# Side-chain replacements in a minibinder against a HicA toxin

A tyrosine on a beta strand, flanked by a helix and a glutamate-bearing loop, marked the site examined on this HicA-family addiction module toxin from Cyanophyceae.

Target sequence, possibly one domain of the protein: MPKLPRISGSEAVKALGRMGFYLDRQTGSHAVLKKPLVNESEEPCGEVVCVVPLHRELKTGTLAGVLKQAQVNPEEFISNL

Starting sequence of the 83-residue helical minibinder: SERELFRELRALIRRYADRISPQQARSLRNRVVVVFVLARKGGAPARRAVQEFRDALRELRREKPEVFAEMRREAQEIRRRVQ

In silico complex, binder last:
């Protein structure tokens, strides 16, 4: 895993948005994000869910956990900041 | 059909990937999927997805206005053809 920056929860949500996640709901201090998946026939076939704490600054371990839950490549995530 | 329009718009974005940034191309492709999937459900998430897609298009128009104009003309042609 590359060295992750110290970013806000809001910045993480925006980057994940560029990667195809949308805000499903915000519950208290966290955002529930979902990314719809499509198959080779371009039909919906499920979704990926991750939860982003909406802190002003995420610890890098917390961000790493979010990216693992989101199943995103960390280098690709950094390129979407 | 909506599915045919969705396929054609994704293909259009792929054709322009070399002329817009790879990041913009991936973002637009990803956002089109979100709009397509949420359109059937409606509601605030669907409206937000449409707005975010429009915001991404405005950013592209601002950064590469001539490429955007070409893409818009092709998208209009696709819309006429598949309706």
């Amino acid at each position: 895993m590359p060295k992750l920056p110290r970013i806000s929860g809001s910045e993480a949500v925006k980057a994940l948005g560029r990667m195809g996640f949308y805000l499903d709901r915000q519950t208290g201090s966290h955002a529930v994000l979902k990314k719809p998946l499509v198959n080779e026939s371009e039909e919906p076939c499920g979704e990926v869910v991750c939860v982003v704490p909406l802190h002003r600054e995420l610890k890098t371990g917390t961000l790493a956990g979010v990216l693992k839950q989101a199943q995103v490549n960390p280098e690709e995530f950094i390129s979407n900041l | 059909s909506e599915r045919e329009l969705f396929r054609e718009l994704r293909a259009l974005i792929r054709r322009y990937a070399d002329r817009i940034s790879p990041q913009q191309a991936r973002s637009l492709r990803n956002r089109v999927v979100v709009v397509f999937v949420l359109a059937r459900k409606g509601g605030a998430p669907a409206r937000r997805a449409v707005q975010e897609f429009r915001d991404a298009l405005r950013e592209l128009r601002r950064e590469k206005p001539e490429v955007f104009a070409e893409m818009r003309r092709e998208a209009q042609e696709i819309r006429r053809r598949v309706q």

All structures and binding outcomes came from computation, and none was measured. Each trial made one or two replacements in the best binder so far, called the reference, and was compared with it.

## Trial 1: glutamate 2 to phenylalanine

In this binder, glutamate 2 to phenylalanine left predicted binding about the same. Neither side chain, at the start of helix 1, made steady contact with the target. Binder Gln23 lost its hydrogen bond to the backbone of target Ser79, at no evident cost.

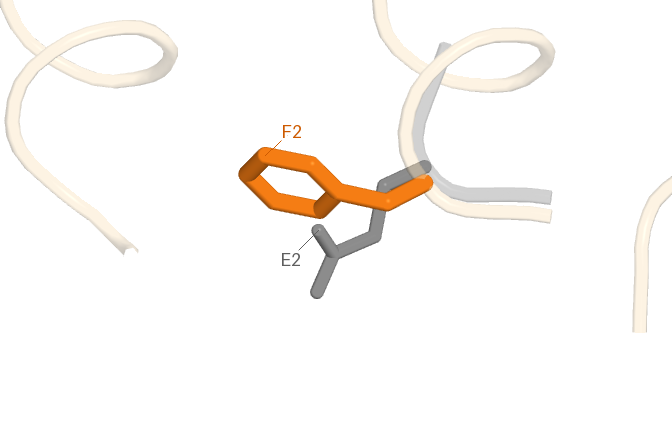
Glutamate 2 to phenylalanine, with the old side chain gray and the new one orange; target residues, blue in other close-ups, were too distant to draw. Each close-up shows one of several predicted models, with close polar atoms joined by dashes; some don't hold up in repeat predictions, and the text doesn't count them.

## Trial 2: phenylalanine 36 to leucine

Phenylalanine 36 to leucine appeared inconsequential for modelled binding. The helix 2 phenylalanine had only grazed target Glu42 and Pro44. Leucine rested against Pro44, and binder Val33 gained contact with target Val38, but this added nonpolar packing brought no clear advantage, and phenylalanine stayed.

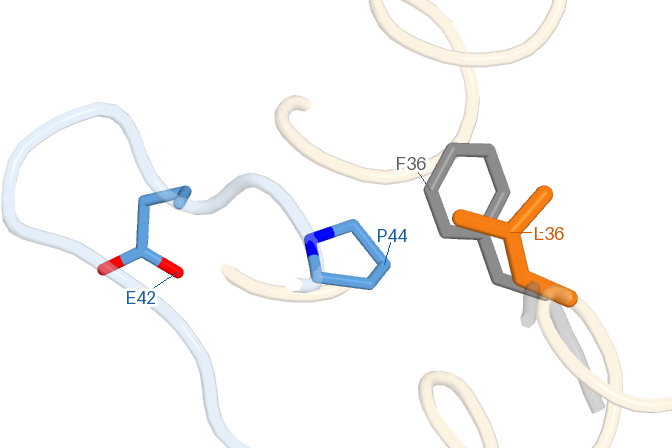
Phenylalanine 36 to leucine, with target Glu42 and Pro44.

## Trial 3: glutamine 23 to methionine and valine 34 to serine

Once glutamine 23 to methionine and valine 34 to serine were in helix 2, predicted affinity was far lower. The binder could not be placed reliably. Its Gln23 had bonded to the backbone of target Ser79 and touched Asn80, while its Val34 had lain against target Gly20, Tyr22 and Pro36. Methionine cannot replicate an amide's hydrogen bonding, and serine may have been too small and polar for the valine's patch. Either could have been responsible.

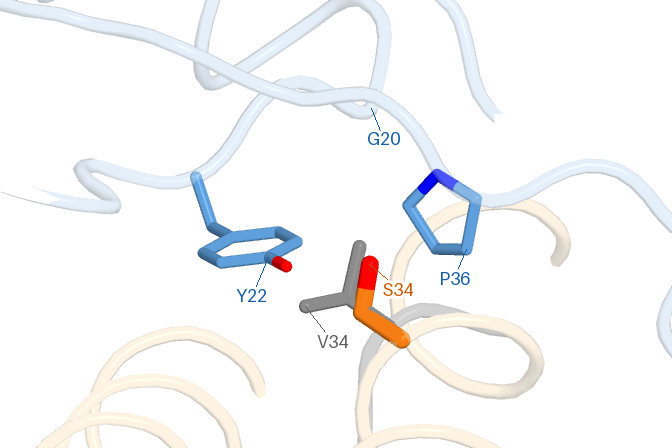
Valine 34 to serine, with target Gly20, Tyr22 and Pro36.

## Trial 4: arginine 10 to valine and asparagine 30 to arginine

Binding was computed for arginine 10 to valine with asparagine 30 to arginine, a pair that hurt it severely. On helix 1, Arg10 had formed a salt bridge with target Glu42. On helix 2, Asn30 had bonded to the backbone of target Arg18 and nestled against Met19 and Gly20. No dependable complex emerged, perhaps because a charge pair was removed, a close backbone contact was crowded, or both.

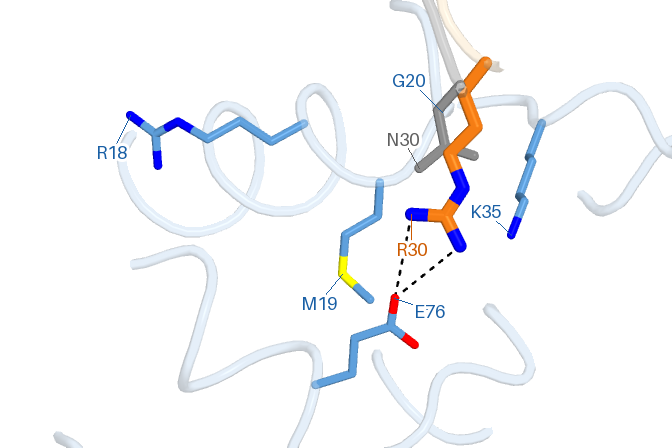
Asparagine 30 to arginine, with target Arg18, Met19, Gly20, Lys35 and Glu76.

## Trial 5: arginine 31 to phenylalanine and leucine 38 to glutamine

As a result of arginine 31 to phenylalanine and leucine 38 to glutamine, both on helix 2, expected affinity fell sharply. Arg31 had skimmed target Gly17 and Arg18, and Leu38 had leaned on target Tyr22. The new binding geometry was uncertain. A polar amide may have suited the tyrosine ring poorly, although the two effects could not be separated.

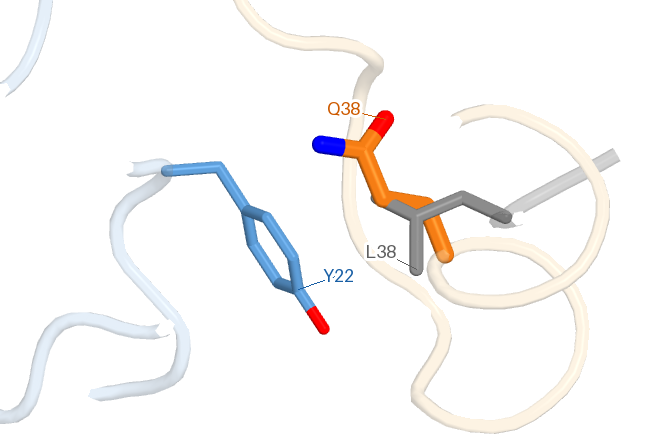
Leucine 38 to glutamine, with target Tyr22.

## Trial 6: arginine 31 to tryptophan

Arginine 31 to tryptophan was a predicted regression from the reference. The indole settled on target Gly17, which arginine had only brushed, and binder Arg10 added packing with target Glu42. These gains did not explain the decline. A flexible polar side chain may simply have suited this edge of the interface better.

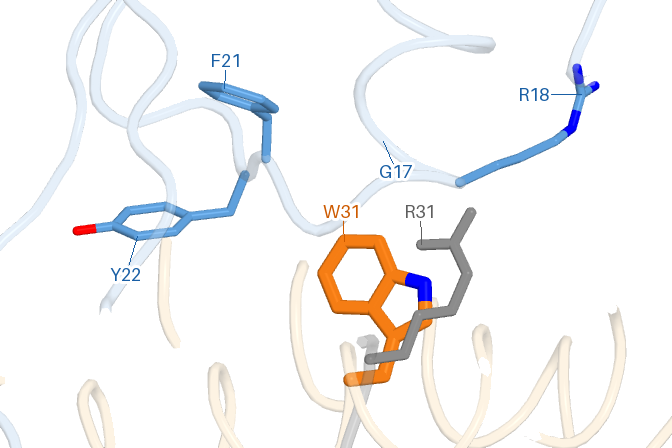
Arginine 31 to tryptophan, with target Gly17, Arg18, Phe21 and Tyr22.

## Trial 7: valine 37 to asparagine

In this binder, valine 37 to asparagine reduced predicted binding. The helix 2 valine had touched target Pro36 and Pro44, whereas asparagine kept only Pro36. Binder Arg3 also exchanged its salt bridge with target Glu43 for a hydrogen bond to the Glu42 backbone. The nonpolar proline rings probably offered an amide little in return for shedding water.

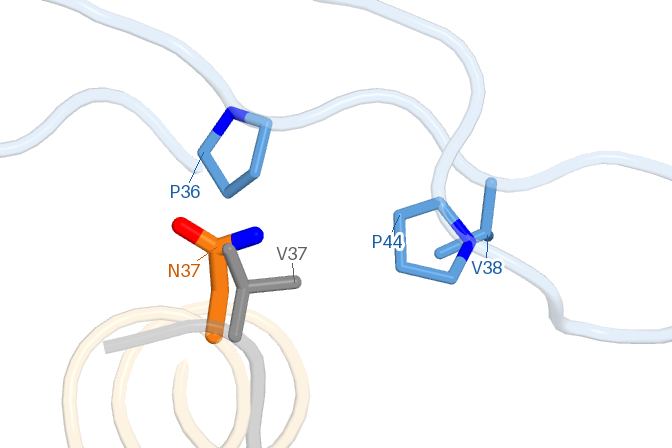
Valine 37 to asparagine, with target Pro36, Val38 and Pro44.

## Trial 8: phenylalanine 6 to tyrosine and leucine 38 to phenylalanine

Phenylalanine 6 to tyrosine with leucine 38 to phenylalanine appeared highly detrimental to modelled binding. Phe6, on helix 1, had rested against target Glu42, and binder Leu38 against target Tyr22. Both replacements added bulk, but without a trustworthy arrangement of the chains, crowding remained a conjecture.

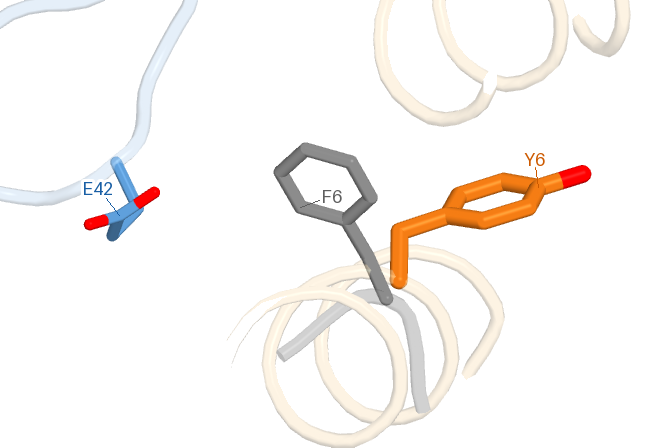
Phenylalanine 6 to tyrosine, with target Glu42.

## Trial 9: asparagine 30 to valine

Once asparagine 30 to valine was in the sequence, computed affinity was far lower. The binder no longer had a well-defined position on the target. Valine's branched, nonpolar side chain could not supply the hydrogen bond to the backbone of target Arg18, and may have fitted poorly against Met19 and Gly20. This single replacement suggested that the asparagine helped anchor helix 2.

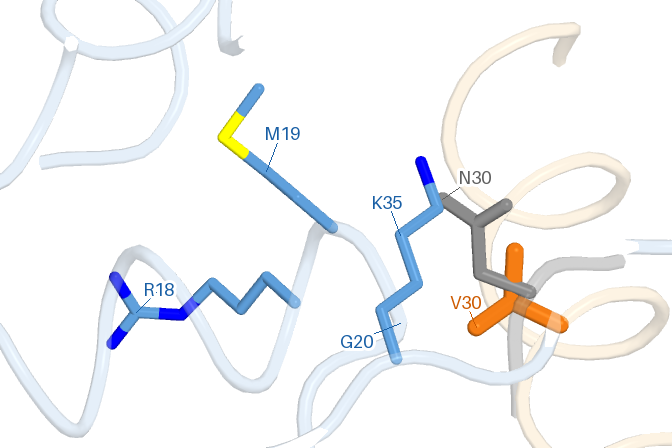
Asparagine 30 to valine, with target Arg18, Met19, Gly20 and Lys35.

## Trial 10: asparagine 30 to threonine and phenylalanine 36 to histidine

Binding was modelled for asparagine 30 to threonine with phenylalanine 36 to histidine, which hurt it greatly. No reliable placement was found. Threonine, though polar, may have been too short to reach the backbone of target Arg18. Histidine also put a more polar ring where phenylalanine had grazed target Glu42 and Pro44, so the cause remained unresolved.

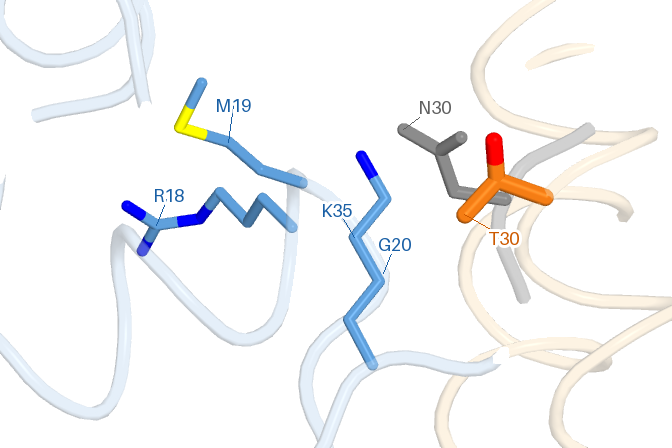
Asparagine 30 to threonine, with target Arg18, Met19, Gly20 and Lys35.

## Trial 11: phenylalanine 6 to tyrosine and leucine 38 to methionine

As a result of phenylalanine 6 to tyrosine and leucine 38 to methionine, predicted affinity decreased steeply. Methionine preserved the contact with target Tyr22, but tyrosine gave up phenylalanine's packing against target Glu42 and only skirted it and Val38. Binder Asn30 and Arg48 lost their hydrogen bonds to the backbones of target Arg18 and Leu23, respectively, suggesting that the pair had unsettled the wider interface.

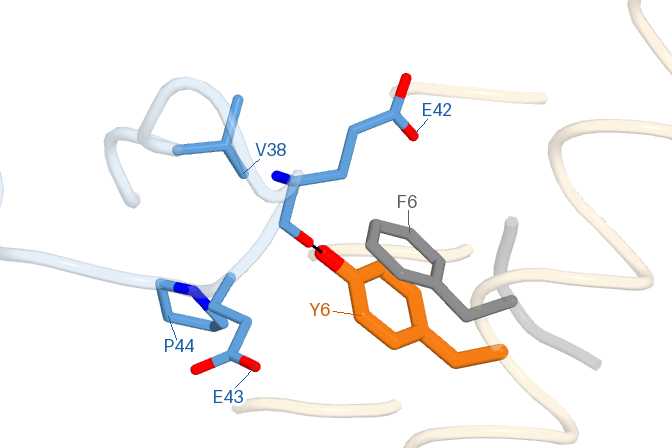
Phenylalanine 6 to tyrosine, with target Val38, Glu42, Glu43 and Pro44.

## Trial 12: arginine 7 to asparagine

Arginine 7 to asparagine was a step back from the reference in computed binding. The helix 1 arginine had lain along target Glu42, which asparagine scarcely reached. Packing was also lost between binder Phe6 and that glutamate, and between binder Val34 and target Gly20. A long, positive side chain probably suited the acidic loop better.

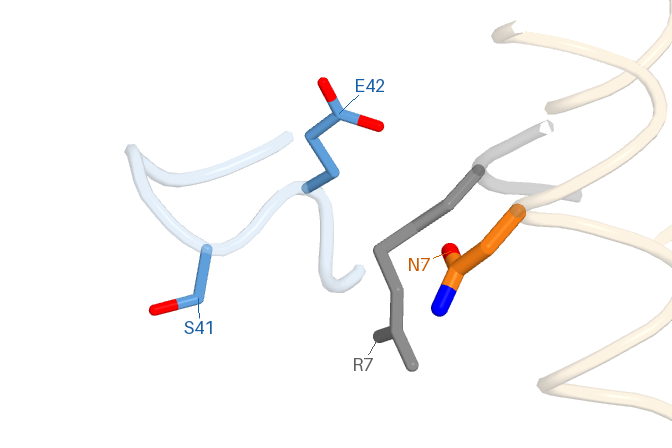
Arginine 7 to asparagine, with target Ser41 and Glu42.

## Trial 13: arginine 7 to asparagine and arginine 31 to histidine

In this binder, arginine 7 to asparagine with arginine 31 to histidine greatly reduced expected binding. The arginines had sat beside target Glu42 and near target Gly17 and Arg18, respectively, and the new complex was too uncertain to interpret. The loss exceeded that from the position 7 replacement alone, implying a further cost from histidine in this combination.

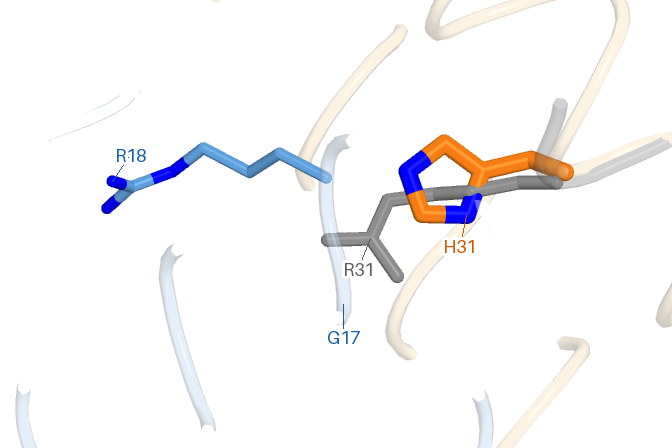
Arginine 31 to histidine, with target Gly17 and Arg18.

## Trial 14: phenylalanine 36 to tyrosine

Phenylalanine 36 to tyrosine appeared strongly beneficial to predicted binding. Where phenylalanine had hardly met the target, tyrosine packed against target Val38 and Glu42 and hydrogen-bonded to the Glu42 backbone. That glutamate also gained packing from binder Arg3 and a salt bridge from binder Arg7. The hydroxyl, absent from both phenylalanine and leucine, plausibly held the loop within reach of helix 1. This design became the reference.

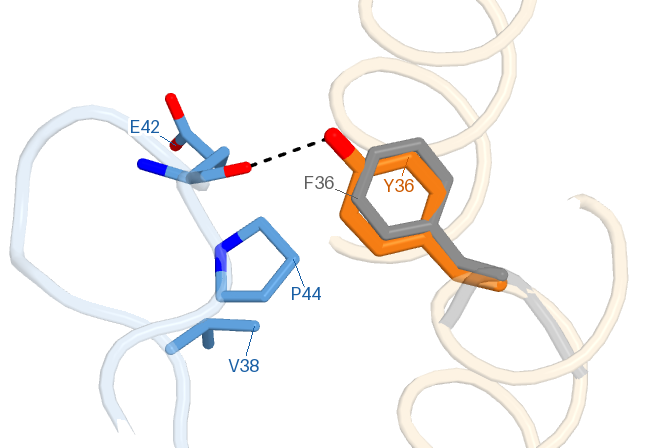
Phenylalanine 36 to tyrosine, with target Val38, Glu42 and Pro44.

## Trial 15: valine 37 to leucine and leucine 38 to phenylalanine

Once valine 37 to leucine and leucine 38 to phenylalanine were in helix 2, modelled affinity was far lower. The valine had met target Pro36 and Pro44, and the original leucine target Tyr22. The enlarged pair yielded no credible complex despite remaining hydrophobic, which suggested that size and shape mattered at one or both positions.

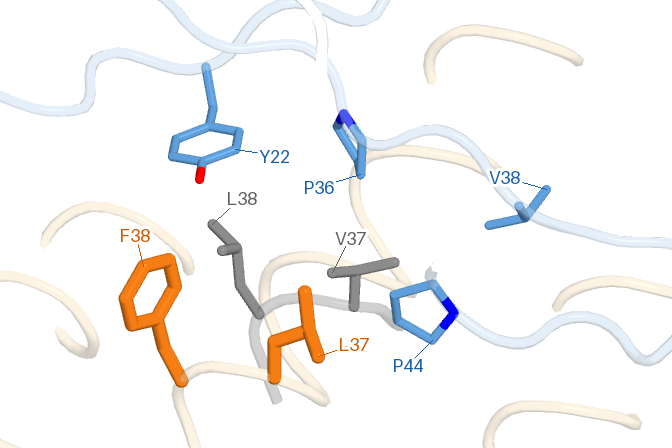
Valine 37 to leucine and leucine 38 to phenylalanine, with target Tyr22, Pro36, Val38 and Pro44.

## Trial 16: arginine 48 to glutamine

Binding was predicted for arginine 48 to glutamine, which neither helped nor hurt appreciably. The helix 3 arginine had touched target Leu23 and bonded to its backbone, whereas glutamine made no lasting contact. That interaction therefore seemed dispensable, although the reference kept its arginine.

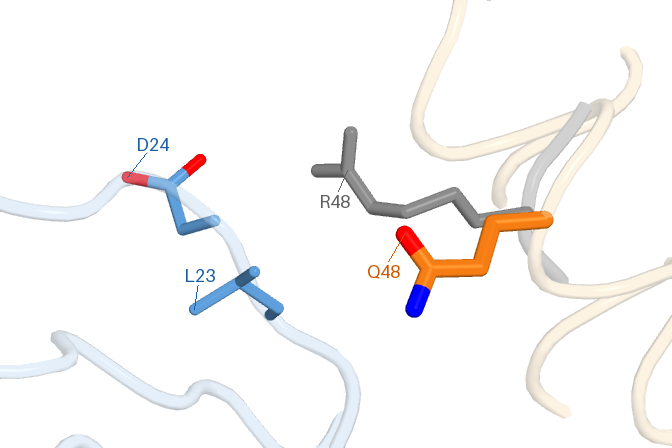
Arginine 48 to glutamine, with target Leu23 and Asp24.

## Trial 17: serine 27 to asparagine and valine 34 to proline

As a result of serine 27 to asparagine and valine 34 to proline, both on helix 2, computed affinity increased. Position 27 only brushed target Arg18 before and after. Proline kept valine's contacts with target Tyr22 and Pro36, while both it and binder Asn30 ceased packing against target Gly20. Binder Arg31 and Val33 gained packing with target Gly17 and Pro36, respectively.

Proline often distorts a helix, and here a small adjustment may have seated its neighbours better. Neither replacement was tested alone, and both entered the reference.

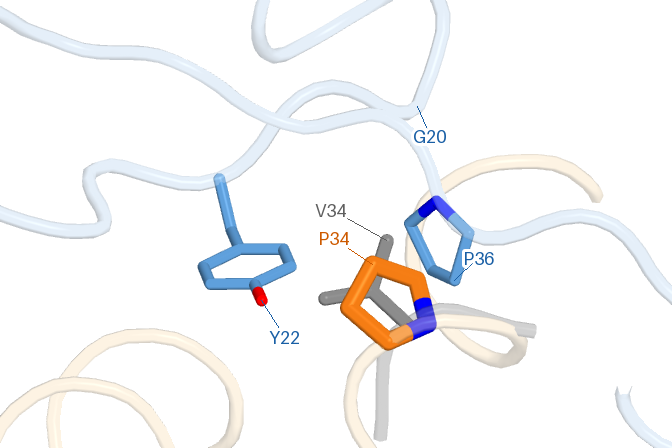
Valine 34 to proline, with target Gly20, Tyr22 and Pro36.

## Trial 18: proline 45 to histidine

Proline 45 to histidine was a large predicted regression from the reference. On helix 3, histidine retained proline's contacts with target Tyr22 and Asp24 and added a hydrogen bond to the Asp24 backbone. However, binder Pro34 lost its packing with target Tyr22, binder Arg7 its packing with target Glu42, and binder Arg48 its bond to target Leu23. The larger ring may have shifted the binder, costing more than the new bond returned.

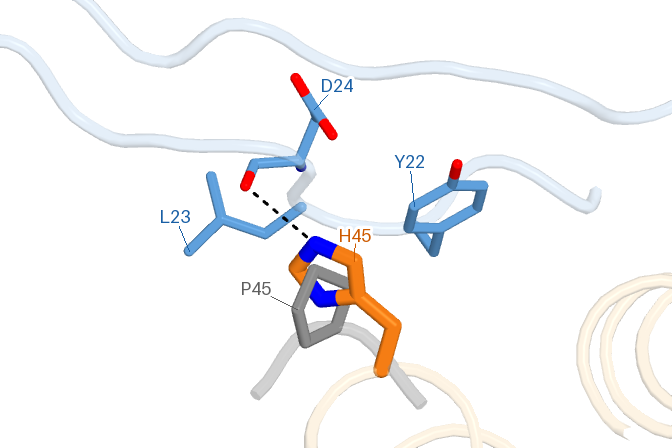
Proline 45 to histidine, with target Tyr22, Leu23 and Asp24.

## The resulting design and the target's preferences

The best design carried phenylalanine 36 to tyrosine, serine 27 to asparagine and valine 34 to proline. It was predicted to bind far better than the starting design, with a confidently modelled interface.

Final sequence: SERELFRELRALIRRYADRISPQQARNLRNRVVPVYVLARKGGAPARRAVQEFRDALRELRREKPEVFAEMRREAQEIRRRVQ

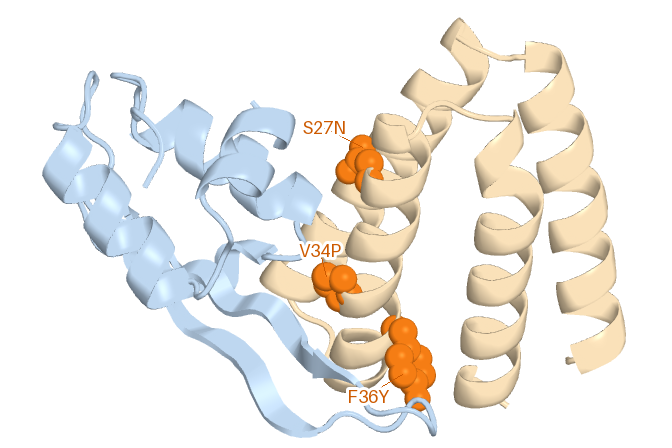
The whole final complex, with the target pale blue, the binder pale orange and side chains that differ from the start as orange spheres.

The predictions favored a binder whose helix 2 hydrogen-bonded to the target backbone on both sides of the site, through a compact amide at position 30 facing target Arg18 and a tyrosine at position 36 facing target Glu42. Around target Tyr22 and Pro36, they favored modestly sized nonpolar side chains, supplied by binder Val33, Pro34, Val37, Leu38 and Pro45, although Pro34 was supported only together with Asn27. The acidic loop bearing target Glu42 and Glu43 was matched by binder Phe6 and the long, positive Arg3, Arg7 and Arg10, of which only Arg7 was tested alone.

On the binder, the predictions argued against valine at position 30, asparagine at 7 or 37, aromatic rings at 31 and histidine at 45. Serine at 34, tyrosine at 6 and departures from leucine at 38 were disfavored only as members of pairs. The replacements at positions 2 and 48 mattered little. Above all, the predictions favored adding a hydrogen bond to the target backbone where the surrounding packing could be preserved.